Target, a DUF2023 domain-containing protein: MQILLHHVYEYNKGLRSLVLHTMSSNERFKTEELLTRKGISYSLQYVNSNKINVFFGKEQCIKIIKSFGEKSLSNFTDEEDFILGVMLGYDRTQQCDRYIKRKGLDPKFIEKKQIS

Starting antibody Fv, with its heavy (HC) and light (LC) chains each numbered sequentially: VH: EVQLQQSGPELVQPGASVKISCKTSGYTPKILSFHWVKQSHGKSLEWIGGIYYKSGETSYKQSFKDKATLTVDKSSSTAYMELNSLTSEDSAVYYCATGLKAYWGQGTLVTVSA VL: DILLTQSPAILSVSPGERVSFSCRASQSVDIDLHWFQQRINGSPRLLIEYASIRLSGIPSRFSGSGSGTDFTLTINSVESEDIADYYCQQGYSEVTTFGSGTKLEIK

A model of the two together, with the target as the first chain:
Amino acid sequence: MQILLHHVYEYNKGLRSLVLHTMSSNERFKTEELLTRKGISYSLQYVNSNKINVFFGKEQCIKIIKSFGEKSLSNFTDEEDFILGVMLGYDRTQQCDRYIKRKGLDPKFIEKKQIS
Amino acid sequence: EVQLQQSGPELVQPGASVKISCKTSGYTPKILSFHWVKQSHGKSLEWIGGIYYKSGETSYKQSFKDKATLTVDKSSSTAYMELNSLTSEDSAVYYCATGLKAYWGQGTLVTVSA
Amino acid sequence: DILLTQSPAILSVSPGERVSFSCRASQSVDIDLHWFQQRINGSPRLLIEYASIRLSGIPSRFSGSGSGTDFTLTINSVESEDIADYYCQQGYSEVTTFGSGTKLEIK
């Protein structure tokens, strides 16, 4: 709860548009109650029986996260992964490089298929 | 602003049952759960249990599992608590509250007469 | 169950004085400790959540501090409207519990 409350404080100051916080599933109910009372849009996903991922932030960002469906972060498509990174405020050039690598747009990978 | 209105006071005989209502007014999407709290005269507050508004899932303090039954009516935005097999020890003021106890009803006095 | 011990049972102070309420938990509740006010014939009113976060509409003279087992509610300049019982409540365990309360009286 303490780390979550710090993230909420930062969000309320306008420093972030979307926050992703991994926390104990035992605190799911308290988290939902807090975010709902504060009028903050959110989406929750279980990582496993003991851990949850909490996405919270601007309604537009949460609508996009919900559009990806119920699946783990490791199962995000290359496009979904890119969109998430941008919304979280990560460096755009690094996100572009990450997308190029995940999508296989590196000329080195393409050229290796030509030899017979 | 969320406001909780509870049903009026009850005077009942031992062995009877009573059902207390807690109706919300204001913006209902901010209500995820209702909680019930007992306060005997001159004593502290004791949590009875809670109910999730949308799913109807309940959680009870062990000592109240056979005493209290919590329900919700989504169409009227009303939470209910039924107390059964009443004894003089059940005489108290009963409050409903929202999750994290940020909003409280006015309380319902239950008096179990001999 | 987690026992919350409030001390003293009664505080008697003059208007304008600083007053502190103590709540001690039988085991750590991290920061999951909350403070309520209950005026005579009134419902409980949440003042402070998570040890130190004041709810909207609560006067700035109220503040909270602590973590783990020792918590304090402070009113830095008591007013006559503050006459009430004050309770702490922990939400750390599945079974939430309240303290025994401290009554604030104004001389």

All structures and outcomes here were computed predictions, not laboratory measurements.

## Variant 1

HC Lys30Pro replaced a lysine that grazed target Thr36 and Arg37, and HC Ile31Val changed a residue with no steady contact. The variant ranked higher than the start, and both mutations were kept. HC Pro30 packed against target Thr36 and may have stiffened its loop, though neither mutation was tested alone.

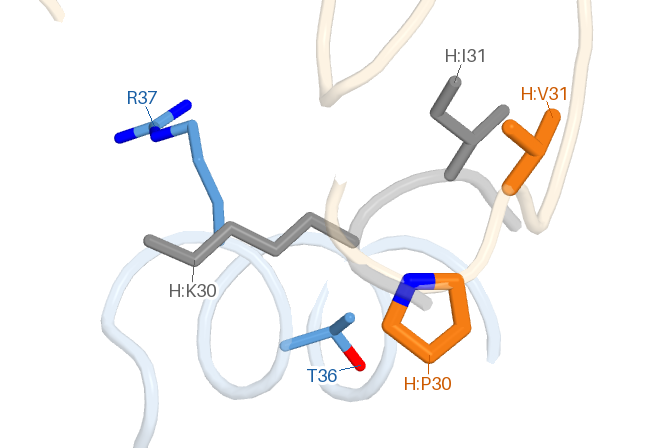
HC Lys30Pro and Ile31Val near target Thr36 and Arg37, with old side chains gray, new ones orange and target residues blue. Throughout, dashed lines are the polar contacts of just the one model drawn; some don't hold up in repeat predictions, and the text doesn't count them.

## Variant 2

LC Asp30Tyr altered a position with no stable contact, while LC Glu49Tyr replaced the salt-bridge partner of target Arg37. Predicted affinity was far lower than for the best design so far. The antibody could not be placed reliably, probably because neutral tyrosine could not preserve the charge pair.

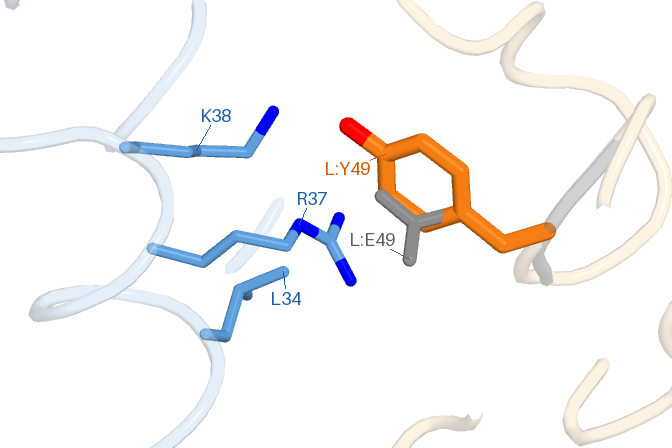
LC Glu49Tyr laid onto the earlier design's pose, with target Leu34, Arg37 and Lys38.

## Variant 3

HC Ser33Tyr replaced a serine hydrogen-bonded to target Glu33, and LC Ile31Ala shortened a side chain against target Gln2. The pair ranked lower. LC Ala31 kept its contact, but HC Tyr33 only brushed the glutamate, suggesting that the ring was too large to reproduce serine's hydrogen bonding.

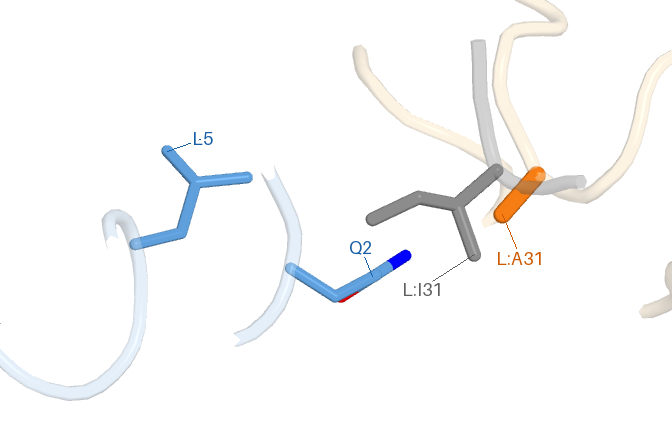
LC Ile31Ala beside target Gln2 and Leu5.

## Variant 4

HC Gly99Leu changed a glycine with a backbone hydrogen bond to target Arg37, and LC Tyr92Gln changed a residue skimming target Lys30. The modelled interaction got stronger, and both were carried forward. HC Leu99 kept that bond, added another to target Glu33 and packed against the arginine. LC Gln92 stayed marginal, making leucine the likelier contributor.

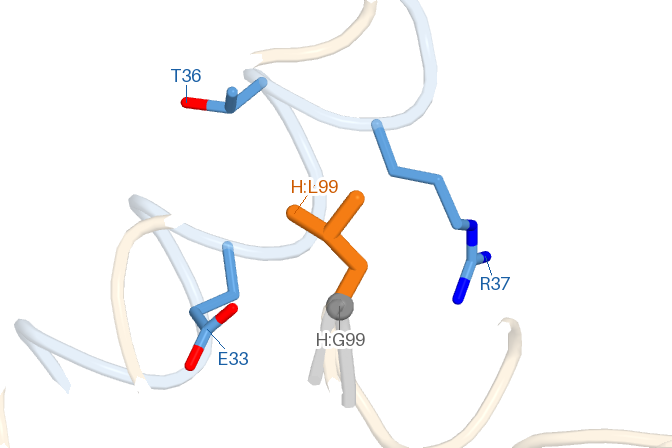
HC Gly99Leu with target Glu33, Thr36 and Arg37.

## Variant 5

HC Leu100Met replaced a leucine resting on target Glu33 and Leu34, and LC Tyr50His replaced a ring covering target Met1 and Leu5. Together they were predicted to weaken binding greatly. No dependable pose emerged. Flexible methionine or the smaller, more polar histidine may have fitted these surfaces poorly.

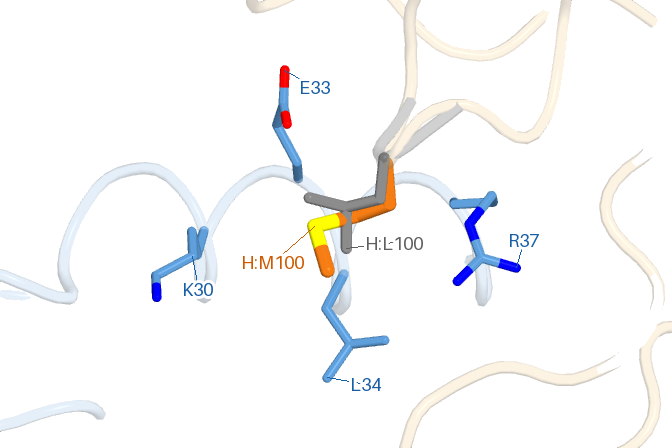
HC Leu100Met with target Lys30, Glu33, Leu34 and Arg37.

## Variant 6

HC Tyr52Phe removed a hydroxyl from the ring against target Phe29, while LC Gly91Arg replaced a glycine with a backbone hydrogen bond to target Lys30. The variant ranked far lower. Both contacts survived and LC Glu49 gained a salt bridge to target Lys38, so the contacts did not explain the drop. Bulk or positive charge near target Lys30 was a possible cause.

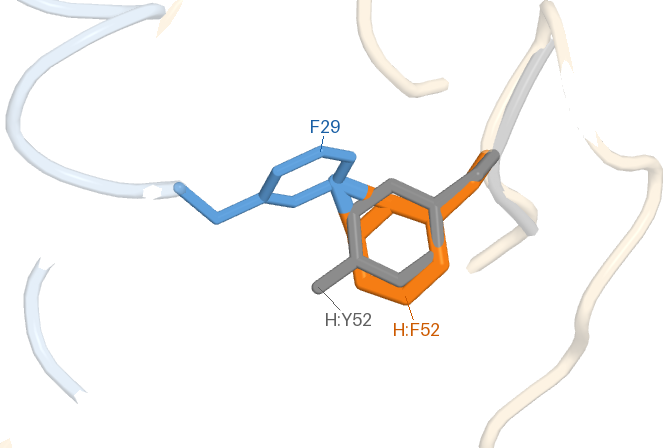
HC Tyr52Phe beside target Phe29.

## Variant 7

LC Leu55Asn changed a residue lacking steady contact, and LC Gly91Ser changed the glycine bonded to target Lys30. Predicted affinity was much lower. The backbone bond persisted and LC Asn55 grazed target Arg37, leaving no obvious cause. Alongside variant 6, this hinted that LC position 91 needed glycine's small size or backbone freedom.

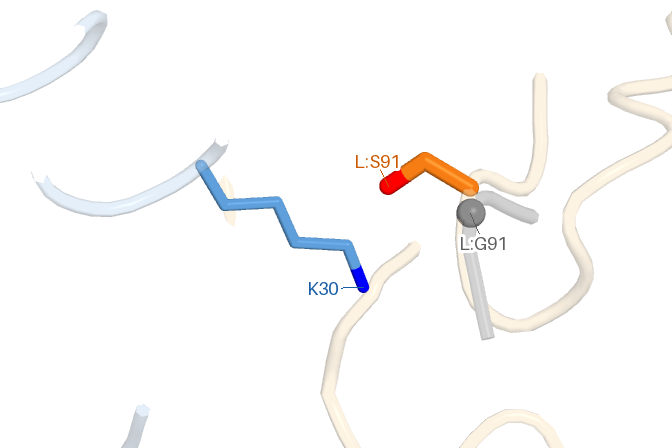
LC Gly91Ser beside target Lys30.

## Variant 8

HC Tyr103Ala removed a ring lying against target Arg37, and LC Tyr50Lys removed the one against target Met1 and Leu5. The combination was predicted to be strongly deleterious. The complex had no reliable arrangement, plausibly because two aromatic contacts were lost and a charge faced nonpolar residues.

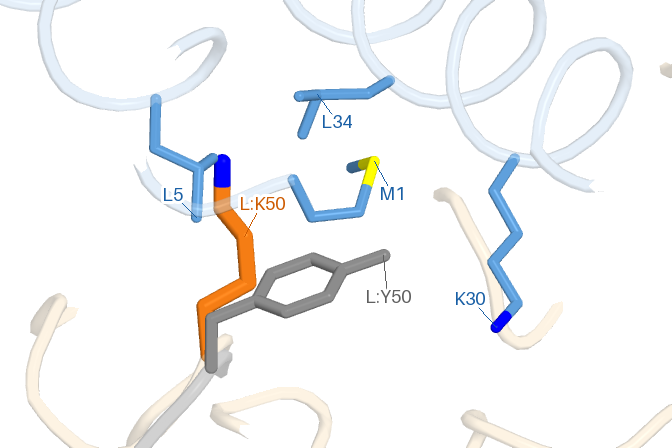
LC Tyr50Lys laid onto the earlier design's pose, with target Met1, Leu5, Lys30 and Leu34.

## Variant 9

HC Leu100His changed the leucine on target Glu33 and Leu34, while LC Asp32Gln neutralized the salt-bridge partner of target Lys30. The modelled interaction got much weaker. Placement became uncertain, which could have reflected the loss of hydrophobic packing, the charge pair or both.

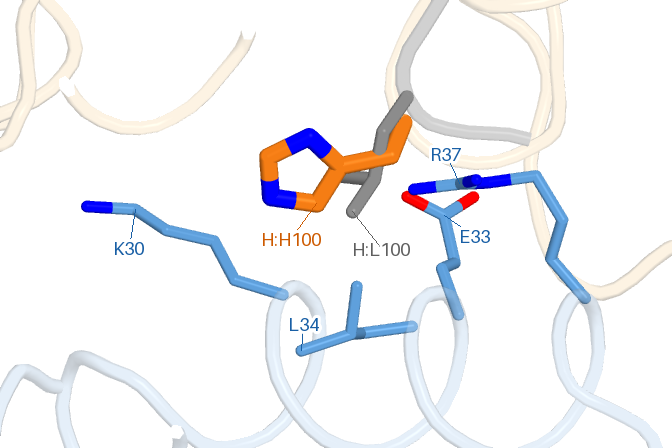
HC Leu100His with target Lys30, Glu33, Leu34 and Arg37.

## Variant 10

HC Tyr103Trp enlarged the ring on target Arg37, and LC Ile53Met changed a residue touching target Leu5. This ranked lower. LC Met53 kept its contact, but HC Trp103 made no steady one. HC Pro29 and Pro30 also left target Thr36, and HC Leu99 lost its bond to target Glu33, suggesting that tryptophan shifted the heavy-chain loops.

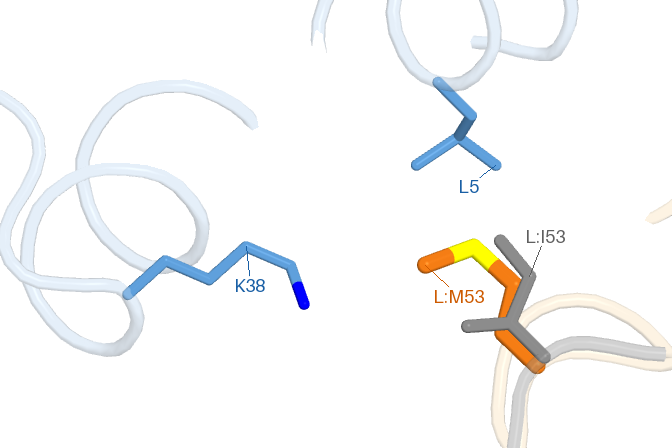
LC Ile53Met with target Leu5 and Lys38.

## Variant 11

HC Thr98Lys replaced a residue lightly touching target Glu33, and HC Leu100Glu replaced the leucine on target Glu33 and Leu34. Predicted affinity fell sharply. No trustworthy pose remained, perhaps because the new glutamate faced both a like charge and a hydrophobic side chain.

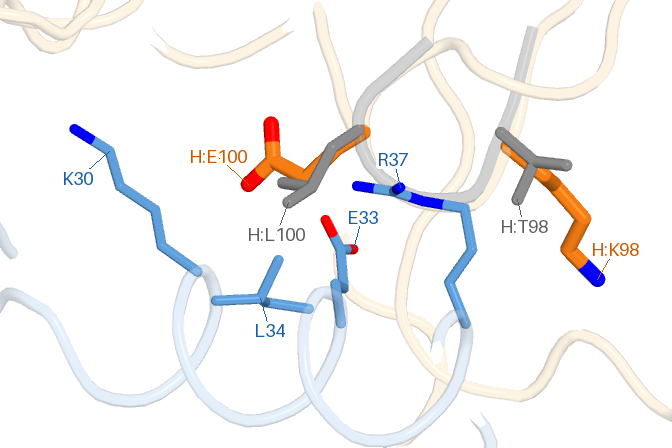
HC Leu100Glu and Thr98Lys with target Lys30, Glu33, Leu34 and Arg37.

## Variant 12

HC Leu99Pro changed the leucine with backbone bonds to target Glu33 and Arg37, while LC Gln92Tyr reverted a residue grazing target Lys30. The variant ranked far lower and had no settled pose. Because earlier designs had accommodated LC Tyr92, suspicion fell on proline, which restricts the backbone and lacks an amide hydrogen.

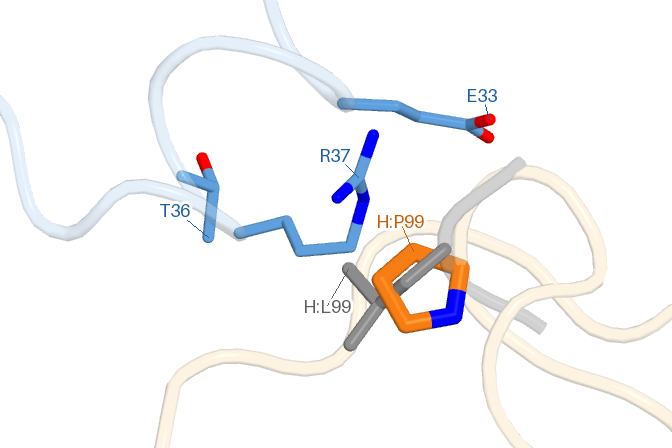
HC Leu99Pro with target Glu33, Thr36 and Arg37.

## Variant 13

HC Pro30Ile replaced the proline on target Thr36, and HC Leu100Ile reshaped the side chain on target Glu33 and Leu34. The pair was predicted to weaken binding substantially. Both isoleucines kept those contacts, and HC Ile100 added a backbone bond to target Glu33. However, HC Leu99 lost its own bond there and its packing on target Arg37, while HC Pro29 left target Thr36. Branching close to the backbone may have displaced these neighbours.

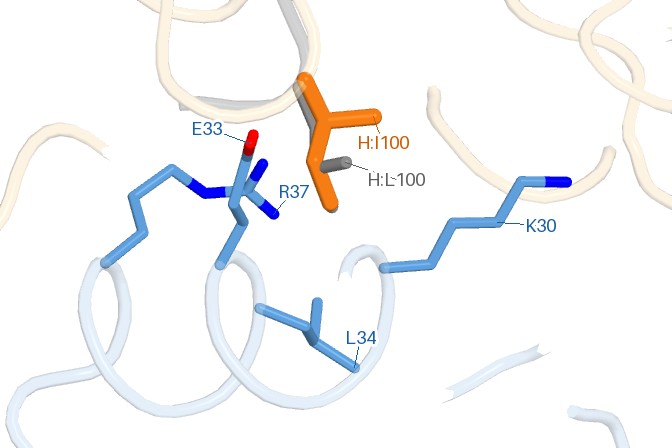
HC Leu100Ile with target Lys30, Glu33, Leu34 and Arg37.

## Variant 14

HC Leu99Trp enlarged the residue bonded to target Glu33 and Arg37, and LC Ile31Lys put a charge on the position against target Gln2. The modelled interaction became far weaker. No convincing placement was found, possibly because tryptophan crowded the target helix or lysine suited its site poorly.

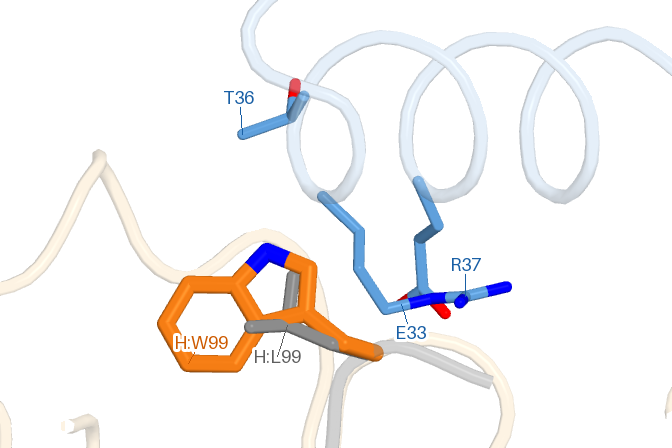
HC Leu99Trp with target Glu33, Thr36 and Arg37.

## Variant 15

HC Leu32Asn replaced a leucine spanning target Glu32, Glu33 and Thr36, while LC Glu49Asp shortened the acid paired with target Arg37. The mutations were predicted to be highly deleterious, and the pose was unresolved. Asparagine may have sacrificed nonpolar packing, and aspartate may have fallen short of the arginine.

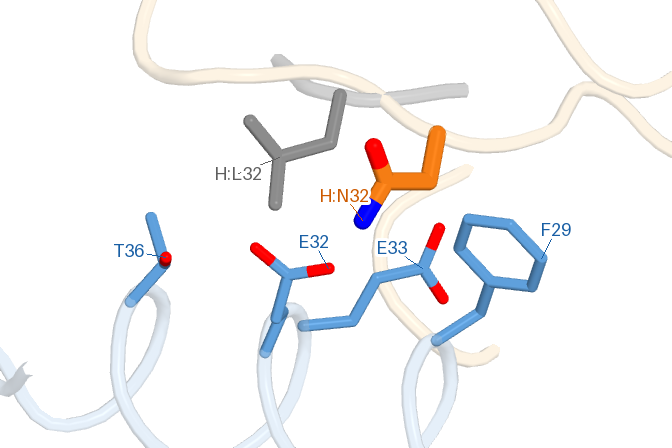
HC Leu32Asn with target Phe29, Glu32, Glu33 and Thr36.

## Variant 16

HC Tyr52Arg replaced the ring on target Phe29, and LC Asp32Glu lengthened the acid paired with target Lys30. Predicted affinity was higher, and both were kept. HC Arg52 still lay against the phenylalanine, possibly as a cation–π pair. LC Glu32 retained the salt bridge and added packing on the lysine, which may have outweighed its proximity to negatively charged target Glu27.

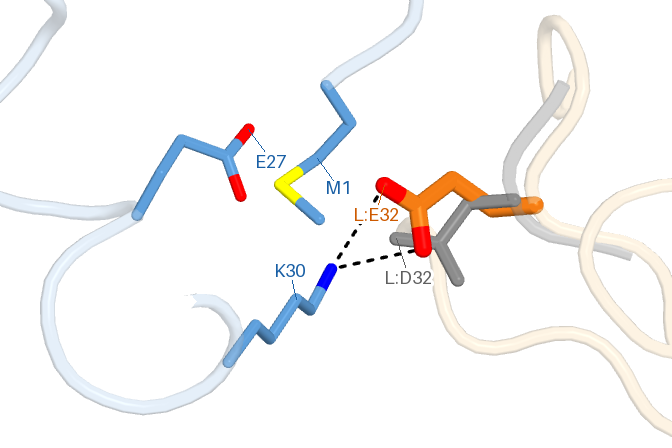
LC Asp32Glu with target Met1, Glu27 and Lys30.

## Variant 17

HC Arg52Tyr reverted the residue on target Phe29, and HC Ala102Gly removed a methyl group against target Arg37. The variant ranked lower than the best design so far. HC Tyr52 kept its contact, but HC Gly102 scarcely reached the arginine. HC Pro29 left that arginine, and HC Pro30 and Leu32 left target Thr36. These losses apparently outweighed new packing by HC Leu99 and Leu100 and a salt bridge from LC Glu49 to target Lys38.

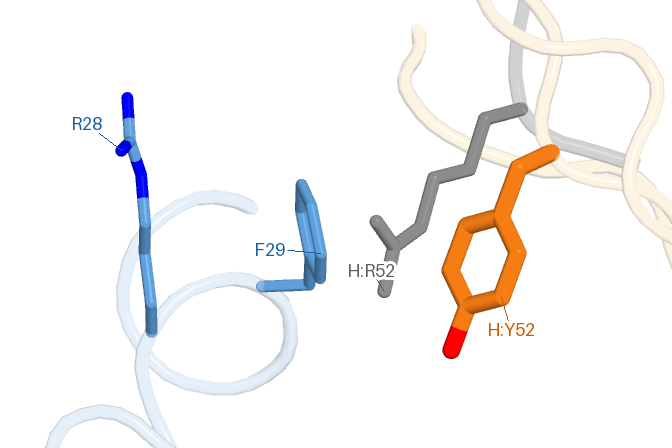
HC Arg52Tyr with target Arg28 and Phe29.

## Final design

The overall best was variant 16: VH: EVQLQQSGPELVQPGASVKISCKTSGYTPPVLSFHWVKQSHGKSLEWIGGIRYKSGETSYKQSFKDKATLTVDKSSSTAYMELNSLTSEDSAVYYCATLLKAYWGQGTLVTVSA VL: DILLTQSPAILSVSPGERVSFSCRASQSVDIELHWFQQRINGSPRLLIEYASIRLSGIPSRFSGSGSGTDFTLTINSVESEDIADYYCQQGQSEVTTFGSGTKLEIK

It carried HC Lys30Pro, Ile31Val, Tyr52Arg and Gly99Leu, plus LC Asp32Glu and Tyr92Gln. It ranked far higher than the start, with moderate confidence in its predicted interface.

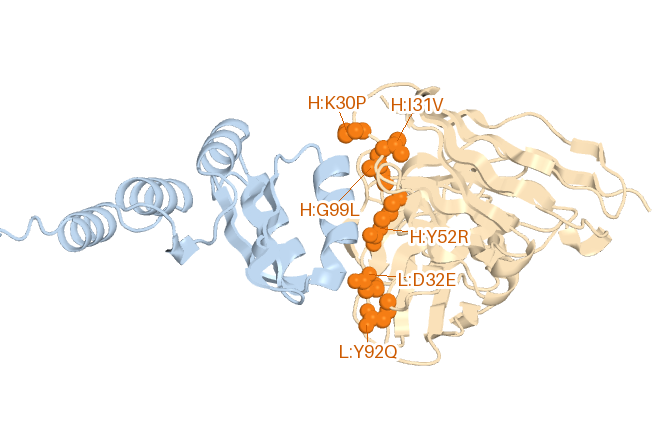
The final complex, with the target pale blue, the binder pale orange and side chains that differ from the start as orange spheres.

## What the predictions favored

Because mutations came in pairs, single-position preferences remained inferences. Along the target helix from Glu32 to Arg37, the predictions favored nonpolar packing by HC Pro29, Pro30, Leu32, Leu99, Leu100 and Ala102, joined by the ring of HC Tyr103. Small, polar HC Ser33 hydrogen-bonded to target Glu33, and HC Arg52 suited target Phe29.

On the light chain, they favored glutamates at LC 32 and 49 opposite target Lys30 and Arg37, respectively. Aromatic LC Tyr50 and aliphatic LC Ile31 and Ile53 covered the patch formed by target Met1, Gln2 and Leu5.

They disfavored variants that neutralized either acid, shortened LC Glu49, replaced LC Tyr50 or HC Leu100, or gave LC Gly91 a side chain. The same held for proline at HC 99, tyrosine at HC 33 and tryptophan at HC 99 or 103.